Mutational analysis of an antibody Fv designed against a Rho termination factor-like domain protein

The target was a Rho termination factor-like N-terminal domain-containing protein.

Target sequence: MTYKVIKYFTDLQDNEYAYNVGDPFPREGLTVSKERLTELSTDNNRQNKPLIERVEEQTNYSDMKASELKELAKERDIEGFSHMKKSELIDALEGAE

Starting Fv, with each chain numbered sequentially: VH: EVQLQESGPSLVKPSQTLSLTCSVTGDSITRRIWNWIRKFPGNKLEYMGYIDHDGYTLYNPSLESRISITRDTSKNQYYLQLNSVTTEDTATYFCARNDRPVPMAYWGQGTTLTVSS VL: QAVVTQESALTTSPGETVTLTCRSSTGAVTTSNYANWVQEKPDHLFTGLIGGTTSRAPGVPARFSGSLIGDKAALTITGAQTEDEAIYFCALRYDGVRVFGGGTKLTVL

Structure prediction before any mutation:
Amino acid sequence: MTYKVIKYFTDLQDNEYAYNVGDPFPREGLTVSKERLTELSTDNNRQNKPLIERVEEQTNYSDMKASELKELAKERDIEGFSHMKKSELIDALEGAE
Amino acid sequence: EVQLQESGPSLVKPSQTLSLTCSVTGDSITRRIWNWIRKFPGNKLEYMGYIDHDGYTLYNPSLESRISITRDTSKNQYYLQLNSVTTEDTATYFCARNDRPVPMAYWGQGTTLTVSS
Amino acid sequence: QAVVTQESALTTSPGETVTLTCRSSTGAVTTSNYANWVQEKPDHLFTGLIGGTTSRAPGVPARFSGSLIGDKAALTITGAQTEDEAIYFCALRYDGVRVFGGGTKLTVL
């Protein structure tokens, strides 16, 4: 979904738009190709280093039902999940990430 | 609050090299895009090129064989060099900084340079 | 090389809406040309107004707006003021390089 800027750069393909570290990429109102995202997130660019990185969505386990958490723990091979309380499931799932 | 000030000689002879300085206060030239533009007699503007935060340059192809834009980050200055000038290079020269998303948002006051024998 | 064409002069009155245009010799102006508008007032006082076709620089009055109209880039001044009397240049981007138009002298009477 989203990327953030990890190194200051100007986007030559977008009229030299300046990105500060921490800015979202792309800027509001810009659509970019998957190829451009790869170019900027790898060292295959003009500056020879990653300039953006993908922002991972954090899972909010506390909003899930215990039964949903048990299914997730089963999928992740967490031992003893069937006897865990909700809080124990959340702790185990956060630790496995 | 960014201020740009052009400086250099006001007269250069044909075939010589034109050299100008842009002195910057209120911002660091290690950020953004720093441009050179000139205005000829007769109200015509020409974009000459830029130097960016990393020292990368881009030049107008019409000038590419003669132009060089450089910088000194310790002095917070950037420079224009134009080789082999002719009377057609007589113009007022401006430095300018981008401000996203607007190129050439802030300009210096310009310096007039005459090429004459 | 591309040629960028503007009206040489326009006259308007305070309070009126006036539109300046910017045409490319290579075809229709699109957002990929990143139309850029700068204002020159007396004694070489240049200010960037608009970039990326529509975006105003900080501090530029809201009466200035940029757009594409037909095949051209346009600068519209909605409710012109006497202080808007100036020369307005557009620039279009071609392969990373900017080409200026000849400028429009706007007179506000």
């Amino acid at each position: 979904m989203t990327y953030k800027v990890i190194k200051y750069f100007t986007d030559l393909q977008d009229n030299e738009y300046a990105y500060n570290v921490g800015d979202p990429f792309p800027r509001e109102g810009l659509t970019v190709s998957k190829e451009r995202l790869t170019e900027l997130s790898t060292d295959n660019n003009r500056q020879n280093k990653p300039l953006i990185e993908r922002v991972e969505e954090q899972t909010n386990y506390s909003d899930m039902k215990a039964s949903e958490l048990k299914e997730l723990a089963k999928e992740r091979d967490i031992e003893g999940f069937s006897h865990m309380k909700k809080s124990e499931l959340i702790d185990a799932l956060e630790g496995a990430e | 609050e960014v201020q740009l000030q052009e400086s250099g000689p006001s007269l250069v002879k044909p075939s010589q090299t034109l050299s100008l300085t842009c002195s910057v206060t209120g911002d660091s030239i290690t950020r953004r895009i720093w441009n050179w533009i000139r205005k000829f007699p007769g109200n015509k503007l020409e974009y000459m090129g830029y130097i960016d935060h990393d020292g990368y340059t881009l030049y107008n192809p019409s000038l590419e064989s003669r132009i060089s834009i450089t910088r000194d980050t310790s002095k917070n200055q950037y420079y224009l060099q134009l080789n082999s000038v002719t009377t057609e290079d007589t113009a007022t020269y401006f430095c300018a900084r981008n401000d996203r998303p607007v190129p050439m948002a802030y300009w210096g006051q310009g310096t007039t340079l005459t090429v004459s024998s | 090389q591309a040629v960028v064409t503007q009206e040489s002069a326009l006259t308007t009155s305070p309070g009126e809406t006036v539109t300046l245009t910017c045409r490319s010799s290579t075809g229709a102006v699109t957002t990929s040309n990143y139309a850029n508008w700068v204002q020159e007032k007396p004694d070489h006082l240049f200010t960037g107004l608009i970039g990326g076709t529509t975006s105003r620089a900080p501090g530029v009055p809201a009466r200035f707006s940029g757009s594409l109209i037909g095949d051209k880039a346009a600068l519209t001044i909605t409710g012109a003021q006497t202080e808007d009397e100036a020369i307005y240049f557009c620039a279009l981007r071609y392969d990373g390089v900017r080409v200026f138009g000849g400028g429009t002298k706007l007179t506000v009477l």

All structures and effects on binding came from computational prediction, and none was measured.

The first trial combined VH Asp52Ala and VL Tyr34His. Predicted affinity for the target decreased sharply. In CDR-L1, VL Tyr34 had hydrogen-bonded to target Asp14 and lain against both Asp14 and Asn15, whereas VH Asp52 in CDR-H2 had only grazed target Thr10. The variant could not be placed reliably. The shorter histidine may have failed to replace the tyrosine, although the mutations were not separated.

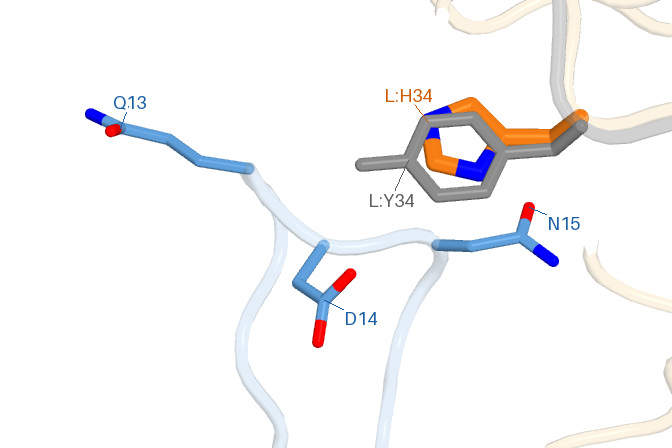
VL Tyr34His overlaid on the earlier pose near target Gln13, Asp14 and Asn15, with the old side chain gray, the new one orange and target residues blue. Dashes in these pictures mark polar contacts in a single prediction; the text goes by what most predictions agree on, which may be fewer bonds.

The second trial introduced VH Arg31Gln, VH Ile33Gly and VL Arg93His. These were predicted to make the binder far inferior to the current lead, still the starting design, and its pose was uncertain. In CDR-H1, VH Arg31 had only brushed target Tyr8, but VH Ile33 had packed against target Thr10 and Glu16. VL Arg93 in CDR-L3 had formed a salt bridge with target Glu16 and hydrogen bonds to Asn15 and the Leu12 backbone. Glycine offers no side chain for packing, and histidine lacks arginine's reach and dependable charge, so either could have contributed.

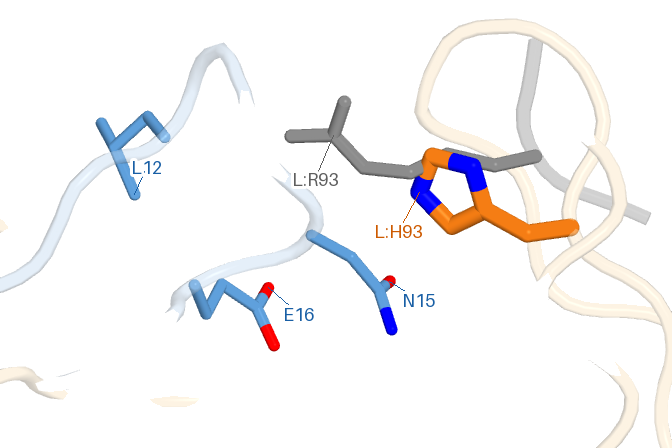
VL Arg93His with target Leu12, Asn15 and Glu16.

The third trial tested VH Pro101Asp alone. The variant was predicted to bind more strongly and became the current lead. Like the proline, this CDR-H3 aspartate rested against target Tyr17. Neighboring VH Arg100 gained a backbone-to-backbone hydrogen bond with target Ala18, while VH His53 lost its packing on target Thr10. Removing the proline's constraint may have let the loop align better with the target strand.

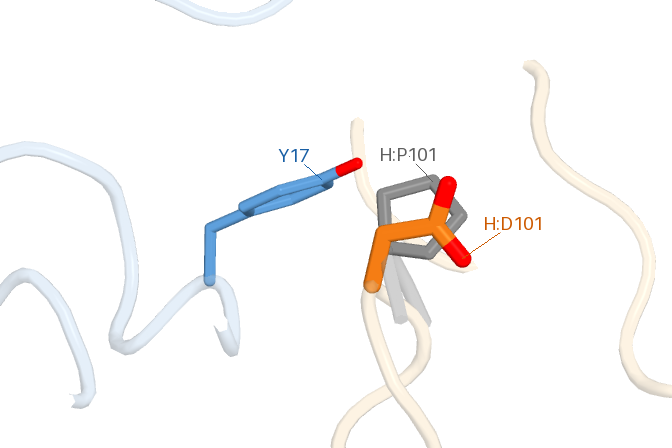
VH Pro101Asp with target Tyr17.

The fourth trial paired VH Arg31Trp with VL Gly96Arg. Computed affinity increased, and both mutations were carried forward. VH Arg31 had skimmed target Tyr8 and Asn20, whereas the tryptophan packed against Tyr8. VL Arg96 reached target Leu12, where the glycine had made no lasting contact. Both plausibly added buried surface at weakly engaged positions, but their shares were unresolved.

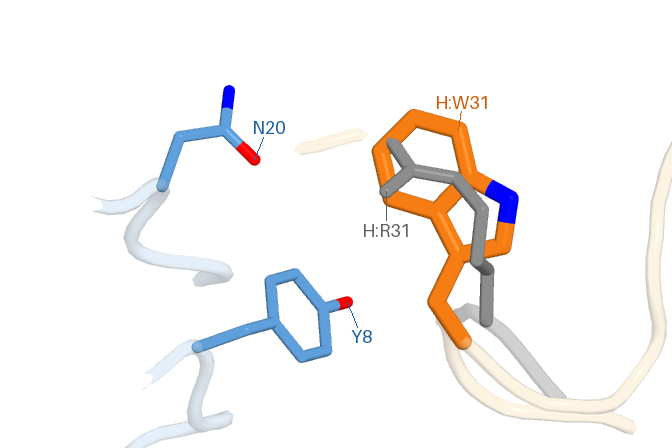
VH Arg31Trp with target Tyr8 and Asn20.

In the fifth trial, VH Trp31Asp and VH Tyr50His were predicted to leave the binder much weaker than the current lead. The aspartate kept little of the tryptophan's contact with target Tyr8. In CDR-H2, VH His50 still lay against target Glu16 but lacked the tyrosine's hydrogen bond to it, and VL Arg93 lost its bond to the target Leu12 backbone. Exchanging large aromatic side chains for smaller, more polar ones may have weakened the packing.

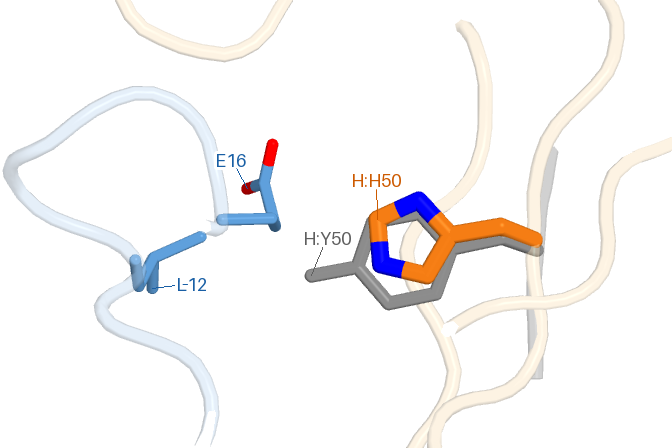
VH Tyr50His with target Leu12 and Glu16.

The sixth trial combined VL Tyr34Phe, VL Arg93Gln and VL Arg96Gly. The variant was predicted to bind less strongly. VL Phe34 preserved packing on target Asp14 and Asn15 but had no hydroxyl to bond with Asp14. VL Gln93 retained only a hydrogen bond to Asn15, giving up the salt bridge with target Glu16, and VL Gly96 no longer reached target Leu12. The hydrogen bonds from VH Tyr50 to Glu16 and VL Arg98 to Asn15 also disappeared. VH Asn98 now bonded to Glu16 and VH Pro103 met Asn15, apparently without making up for these losses.

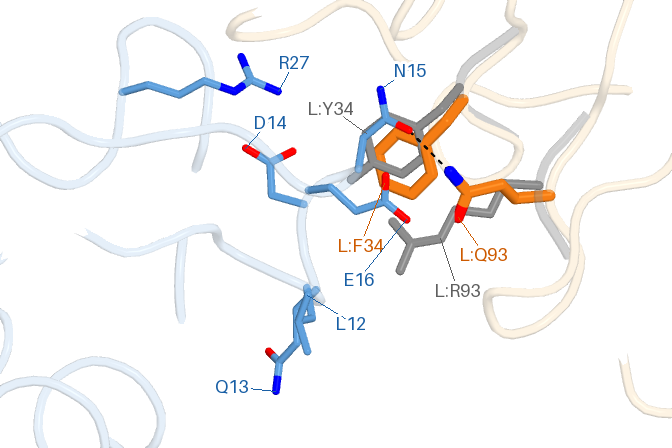
VL Tyr34Phe and VL Arg93Gln with target Leu12, Gln13, Asp14, Asn15 and Glu16.

The seventh trial introduced VH Tyr56Glu and VL Tyr34Gln. Predicted affinity fell steeply, and no dependable pose emerged. VH Tyr56 in CDR-H2 had lain against target Arg46, and VL Tyr34 against target Asp14 and Asn15. Although glutamate could in principle pair with Arg46, neither replacement offered a flat ring, which these surfaces may prefer.

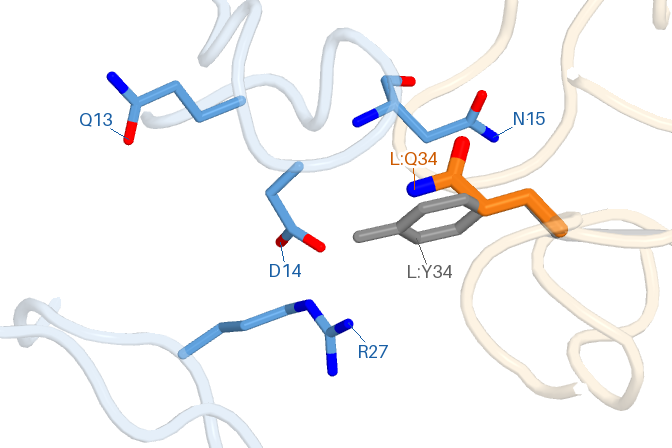
VL Tyr34Gln overlaid on the earlier pose near target Gln13, Asp14 and Asn15.

In the eighth trial, VH Asp52Leu, VH Arg100Gln and VH Pro103Gln were predicted to render the binder far inferior to the current lead. Its placement was unresolved. In the lead, VH Asp52 had formed a salt bridge with target Arg46, while VH Arg100 had formed one with target Asp23, packed on Tyr17 and bonded to the Ala18 backbone. VH Pro103 had scarcely met target Asn15. Neutral replacements could not sustain the charge pairs, a possible cause of the decline.

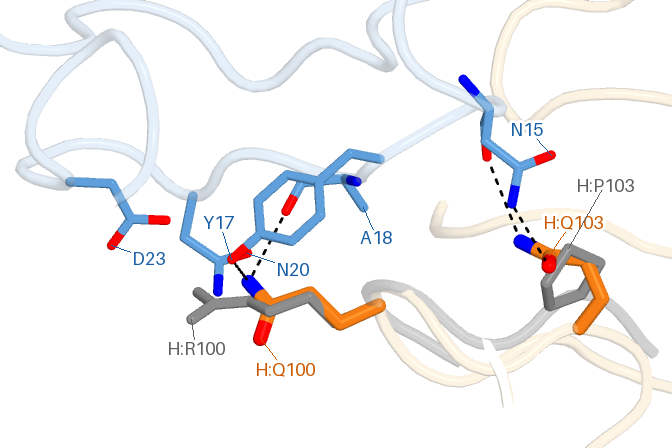
VH Arg100Gln and VH Pro103Gln with target Asn15, Tyr17, Ala18 and Asp23.

The ninth trial paired VH His53Val with VH Arg100Ile. The variant was predicted to bind much less strongly and had no reliable pose. VH His53 in CDR-H2 had packed against target Tyr8 and Phe9. Valine is likely too small to cover that aromatic patch, and isoleucine has neither the length nor the charge to engage target Asp23.

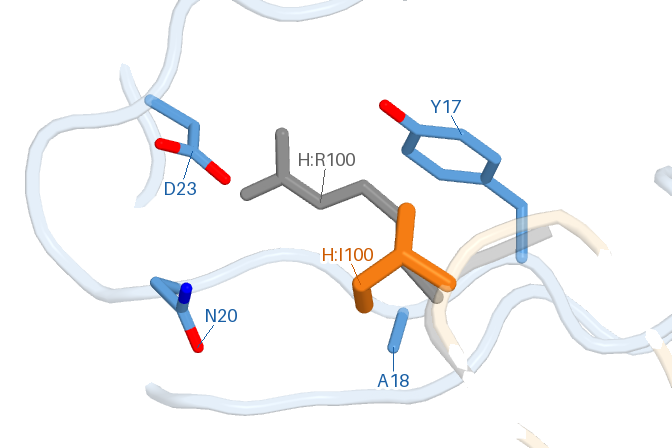
VH Arg100Ile overlaid on the earlier pose near target Tyr17, Ala18 and Asp23.

The tenth trial combined VH His53Ser, VH Arg100Trp and VL Gly52Thr. Modelled affinity dropped substantially, and the pose was again uncertain. VL Gly52 in CDR-L2 had been only marginally in contact with target Asn15. Serine removed the ring facing target Tyr8 and Phe9, and tryptophan supplied bulk without a positive charge for target Asp23. Either loss, or crowding by the threonine, could have been responsible.

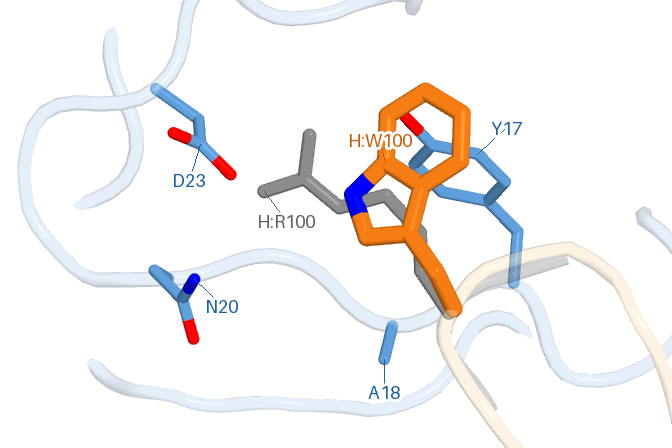
VH Arg100Trp overlaid on the earlier pose near target Tyr17, Ala18 and Asp23.

In the eleventh trial, VH Tyr56Ser and VL Tyr34Phe put the binder well below the current lead in predicted affinity. The serine hardly reached target Arg46, and the phenylalanine again kept its packing without the hydrogen bond to target Asp14. VL Arg93 stopped packing on target Asn15, although VH Asp52 gained packing and a hydrogen bond with target Thr10. The result suggested a role for the ring at VH 56, the hydroxyl at VL 34, or both.

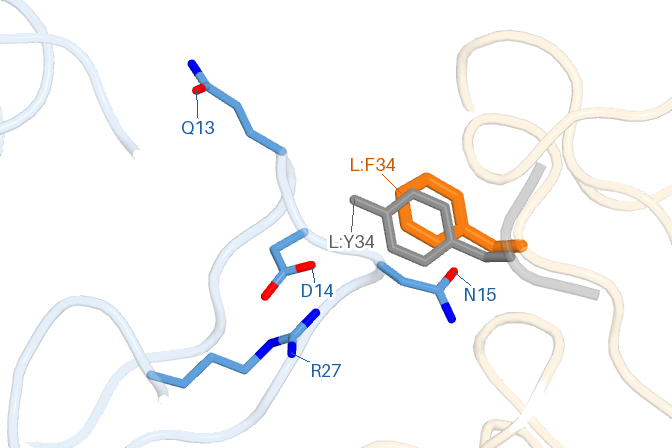
VL Tyr34Phe with target Gln13, Asp14 and Asn15.

The twelfth trial introduced VH Arg32His, VH Tyr50Phe and VH His53Tyr. The variant was predicted to bind more strongly and became the current lead. VH His32 preserved the backbone hydrogen bond to target Tyr8. VH Phe50 still packed on target Glu16 without bonding to it, so that hydroxyl appeared dispensable here. VH Tyr53 retained contact with target Tyr8 and Phe9, extended onto Thr10, and hydrogen-bonded to Gln47 and the Thr10 backbone. VH Tyr56 also gained packing on target Leu12, while VL Arg93 lost its bond to target Asn15. The longer, hydroxyl-bearing ring at VH 53 was a plausible contributor but was not tested alone.

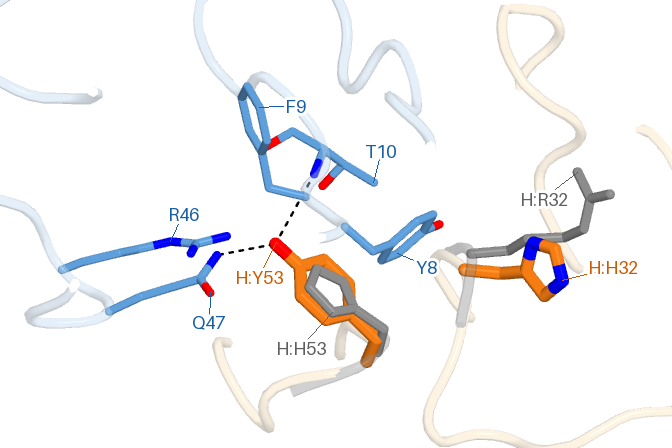
VH His53Tyr and VH Arg32His with target Tyr8, Phe9, Thr10 and Gln47.

The thirteenth trial paired VH Tyr56Leu with VL Arg98Glu. Predicted affinity decreased markedly. The leucine kept the tyrosine's contacts with target Leu12 and Arg46. In CDR-L3, however, VL Glu98 lost the arginine's salt bridge with target Glu16 and hydrogen bond to Asn15, which it now only grazed. VL Arg93 regained its bond to Asn15. Placing a negative charge near Glu16 seemed the likelier source of the penalty.

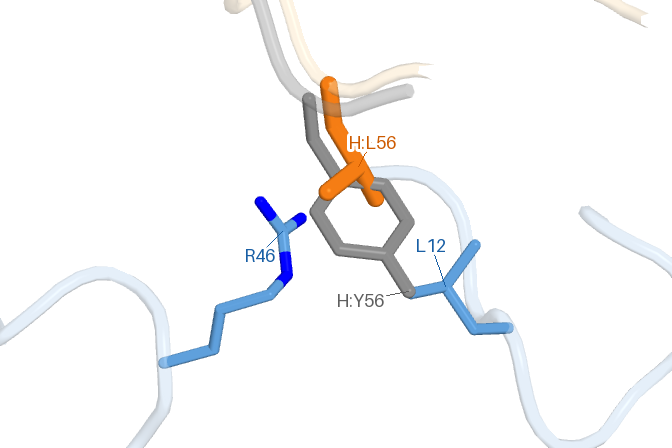
VH Tyr56Leu with target Leu12 and Arg46.

In the fourteenth trial, VH Phe50Pro, VH Asp101Asn and VL Tyr34Met were predicted to make the binder far poorer than the current lead. The original residues had packed against target Glu16, Tyr17 and the Asp14–Asn15 pair, respectively, but the variant could not be positioned with confidence. Proline may have distorted the start of CDR-H2, and methionine could not reproduce the tyrosine's hydrogen bond to Asp14. The effect of the asparagine remained unknown.

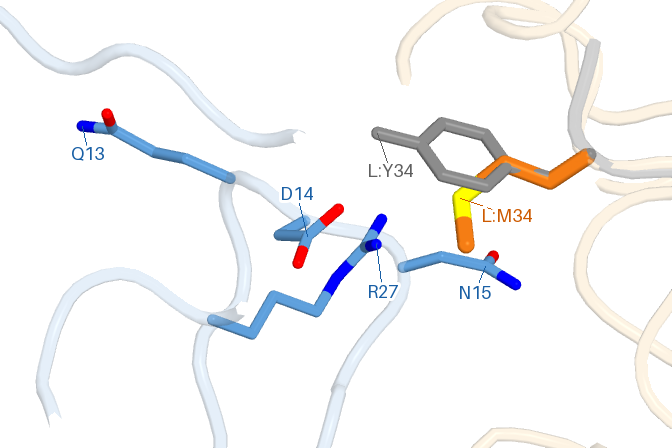
VL Tyr34Met overlaid on the earlier pose near target Gln13, Asp14 and Asn15.

The fifteenth trial combined VH Trp31Ile and VH Tyr56Gln. The variant was predicted to bind less strongly. The isoleucine still packed on target Tyr8, but the glutamine lost the tyrosine's contact with target Leu12 and only brushed Arg46. VL Arg93 recovered its hydrogen bond to target Asn15. Reduced nonpolar surface at either mutated position could account for the decline.

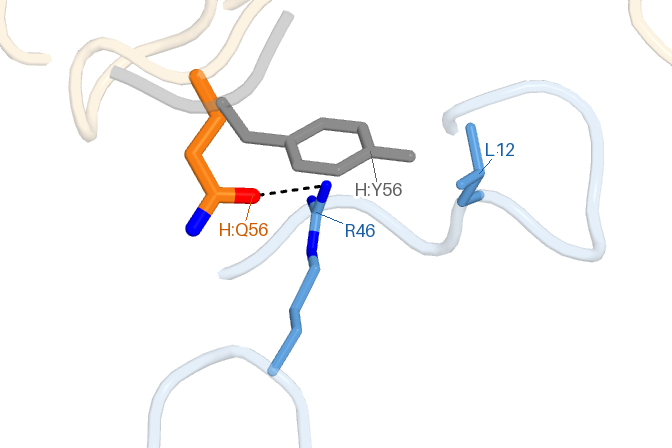
VH Tyr56Gln with target Leu12 and Arg46.

The sixteenth trial introduced VH Ile33Val and VH Asp52Gln. Computed affinity rose, and the variant became the current lead. The valine kept contact with target Glu16 but no longer packed on Thr10. The glutamine exchanged the aspartate's salt bridge with target Arg46 for a hydrogen bond to Thr10. VL Arg93 bonded to target Asn15 in place of the Leu12 backbone. The smaller valine may have made room for the glutamine, although the contacts did not clearly explain the gain.

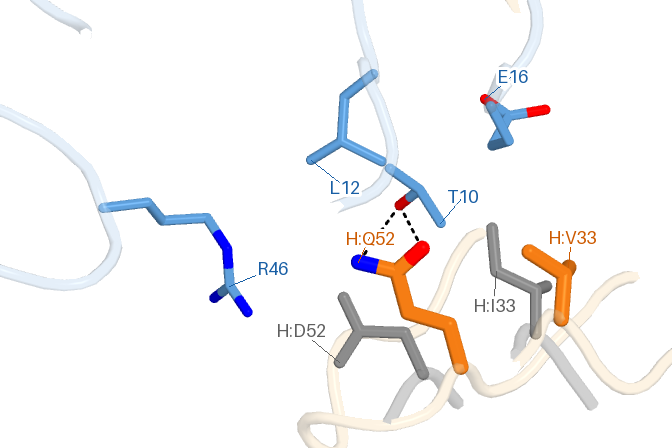
VH Asp52Gln and VH Ile33Val with target Thr10, Leu12, Glu16 and Arg46.

In the seventeenth trial, VH Arg100Lys and VL Tyr34His left the binder far inferior to the current lead in modelled affinity. The pose shifted, and neither new residue held a persistent contact. The arginine's interactions with target Tyr17, Ala18 and Asp23 were lost, as were the tyrosine's with target Asp14 and Asn15. Lysine keeps the charge but lacks the flat guanidinium group, which may matter here, though the histidine could also have caused the shift.

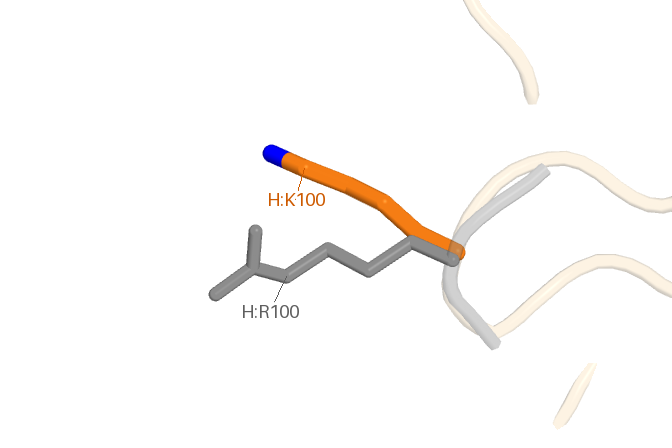
VH Arg100Lys with the earlier binder overlaid on the new pose, and no target residue near enough to be drawn.

The eighteenth trial paired VH Gln52Phe with VL Arg98His. The variant was predicted to bind much less strongly. The phenylalanine replaced the hydrogen bond to target Thr10 with packing on Thr10, Glu16 and Arg46. The histidine only skimmed target Asn15 and Glu16, losing the arginine's hydrogen bond and salt bridge. VH Val33 gained contact with Thr10, and VL Arg93 bonded again to the target Leu12 backbone. The added contacts apparently did not offset the lost polar interactions.

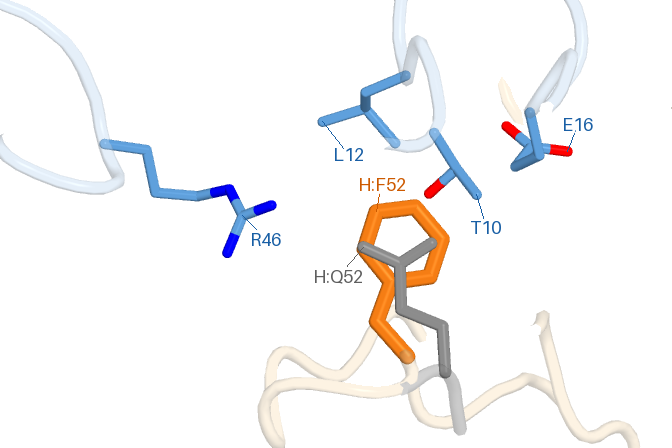
VH Gln52Phe with target Thr10, Leu12, Glu16 and Arg46.

The best design was therefore that of the sixteenth trial, which had a confidently modelled interface and was predicted to bind far better than the starting Fv. It carried Arg31Trp, Arg32His, Ile33Val, Tyr50Phe, Asp52Gln, His53Tyr and Pro101Asp in VH, and Gly96Arg in VL.

Final sequence: VH: EVQLQESGPSLVKPSQTLSLTCSVTGDSITWHVWNWIRKFPGNKLEYMGFIQYDGYTLYNPSLESRISITRDTSKNQYYLQLNSVTTEDTATYFCARNDRDVPMAYWGQGTTLTVSS VL: QAVVTQESALTTSPGETVTLTCRSSTGAVTTSNYANWVQEKPDHLFTGLIGGTTSRAPGVPARFSGSLIGDKAALTITGAQTEDEAIYFCALRYDRVRVFGGGTKLTVL

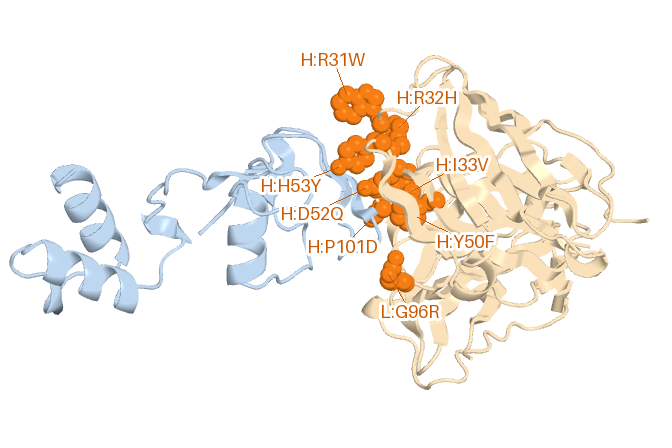
The final complex, with the target pale blue, the binder pale orange and side chains that differ from the start shown as orange spheres.

Overall, the predictions favored arginines facing the target's acidic residues: VH Arg100 reaching Asp23 alongside Tyr17 and Ala18, and VL Arg93 and Arg98 engaging Glu16 and Asn15. They also favored aromatic rings, with VL Tyr34 at target Asp14 and Asn15, VH Trp31 on Tyr8, VH Phe50 on Glu16, VH Tyr53 across Tyr8 to Thr10 and bonded to Gln47, and VH Tyr56 against Leu12 and Arg46. Supporting contacts came from the VH His32 backbone at target Tyr8, VH Val33 at Glu16, VH Gln52 at Thr10, VH Asp54 at Arg46 and VH Asp101 at Tyr17. VL Arg96 was retained but was not among the final contacts.

The predictions disfavored replacing the arginines at VH 100, VL 93 and VL 98, removing the ring or hydroxyl of VL Tyr34, and substituting smaller side chains for the VH aromatics, except for phenylalanine at VH 50. Only VH Pro101Asp was tested alone, so the other preferences were inferred from combined mutations.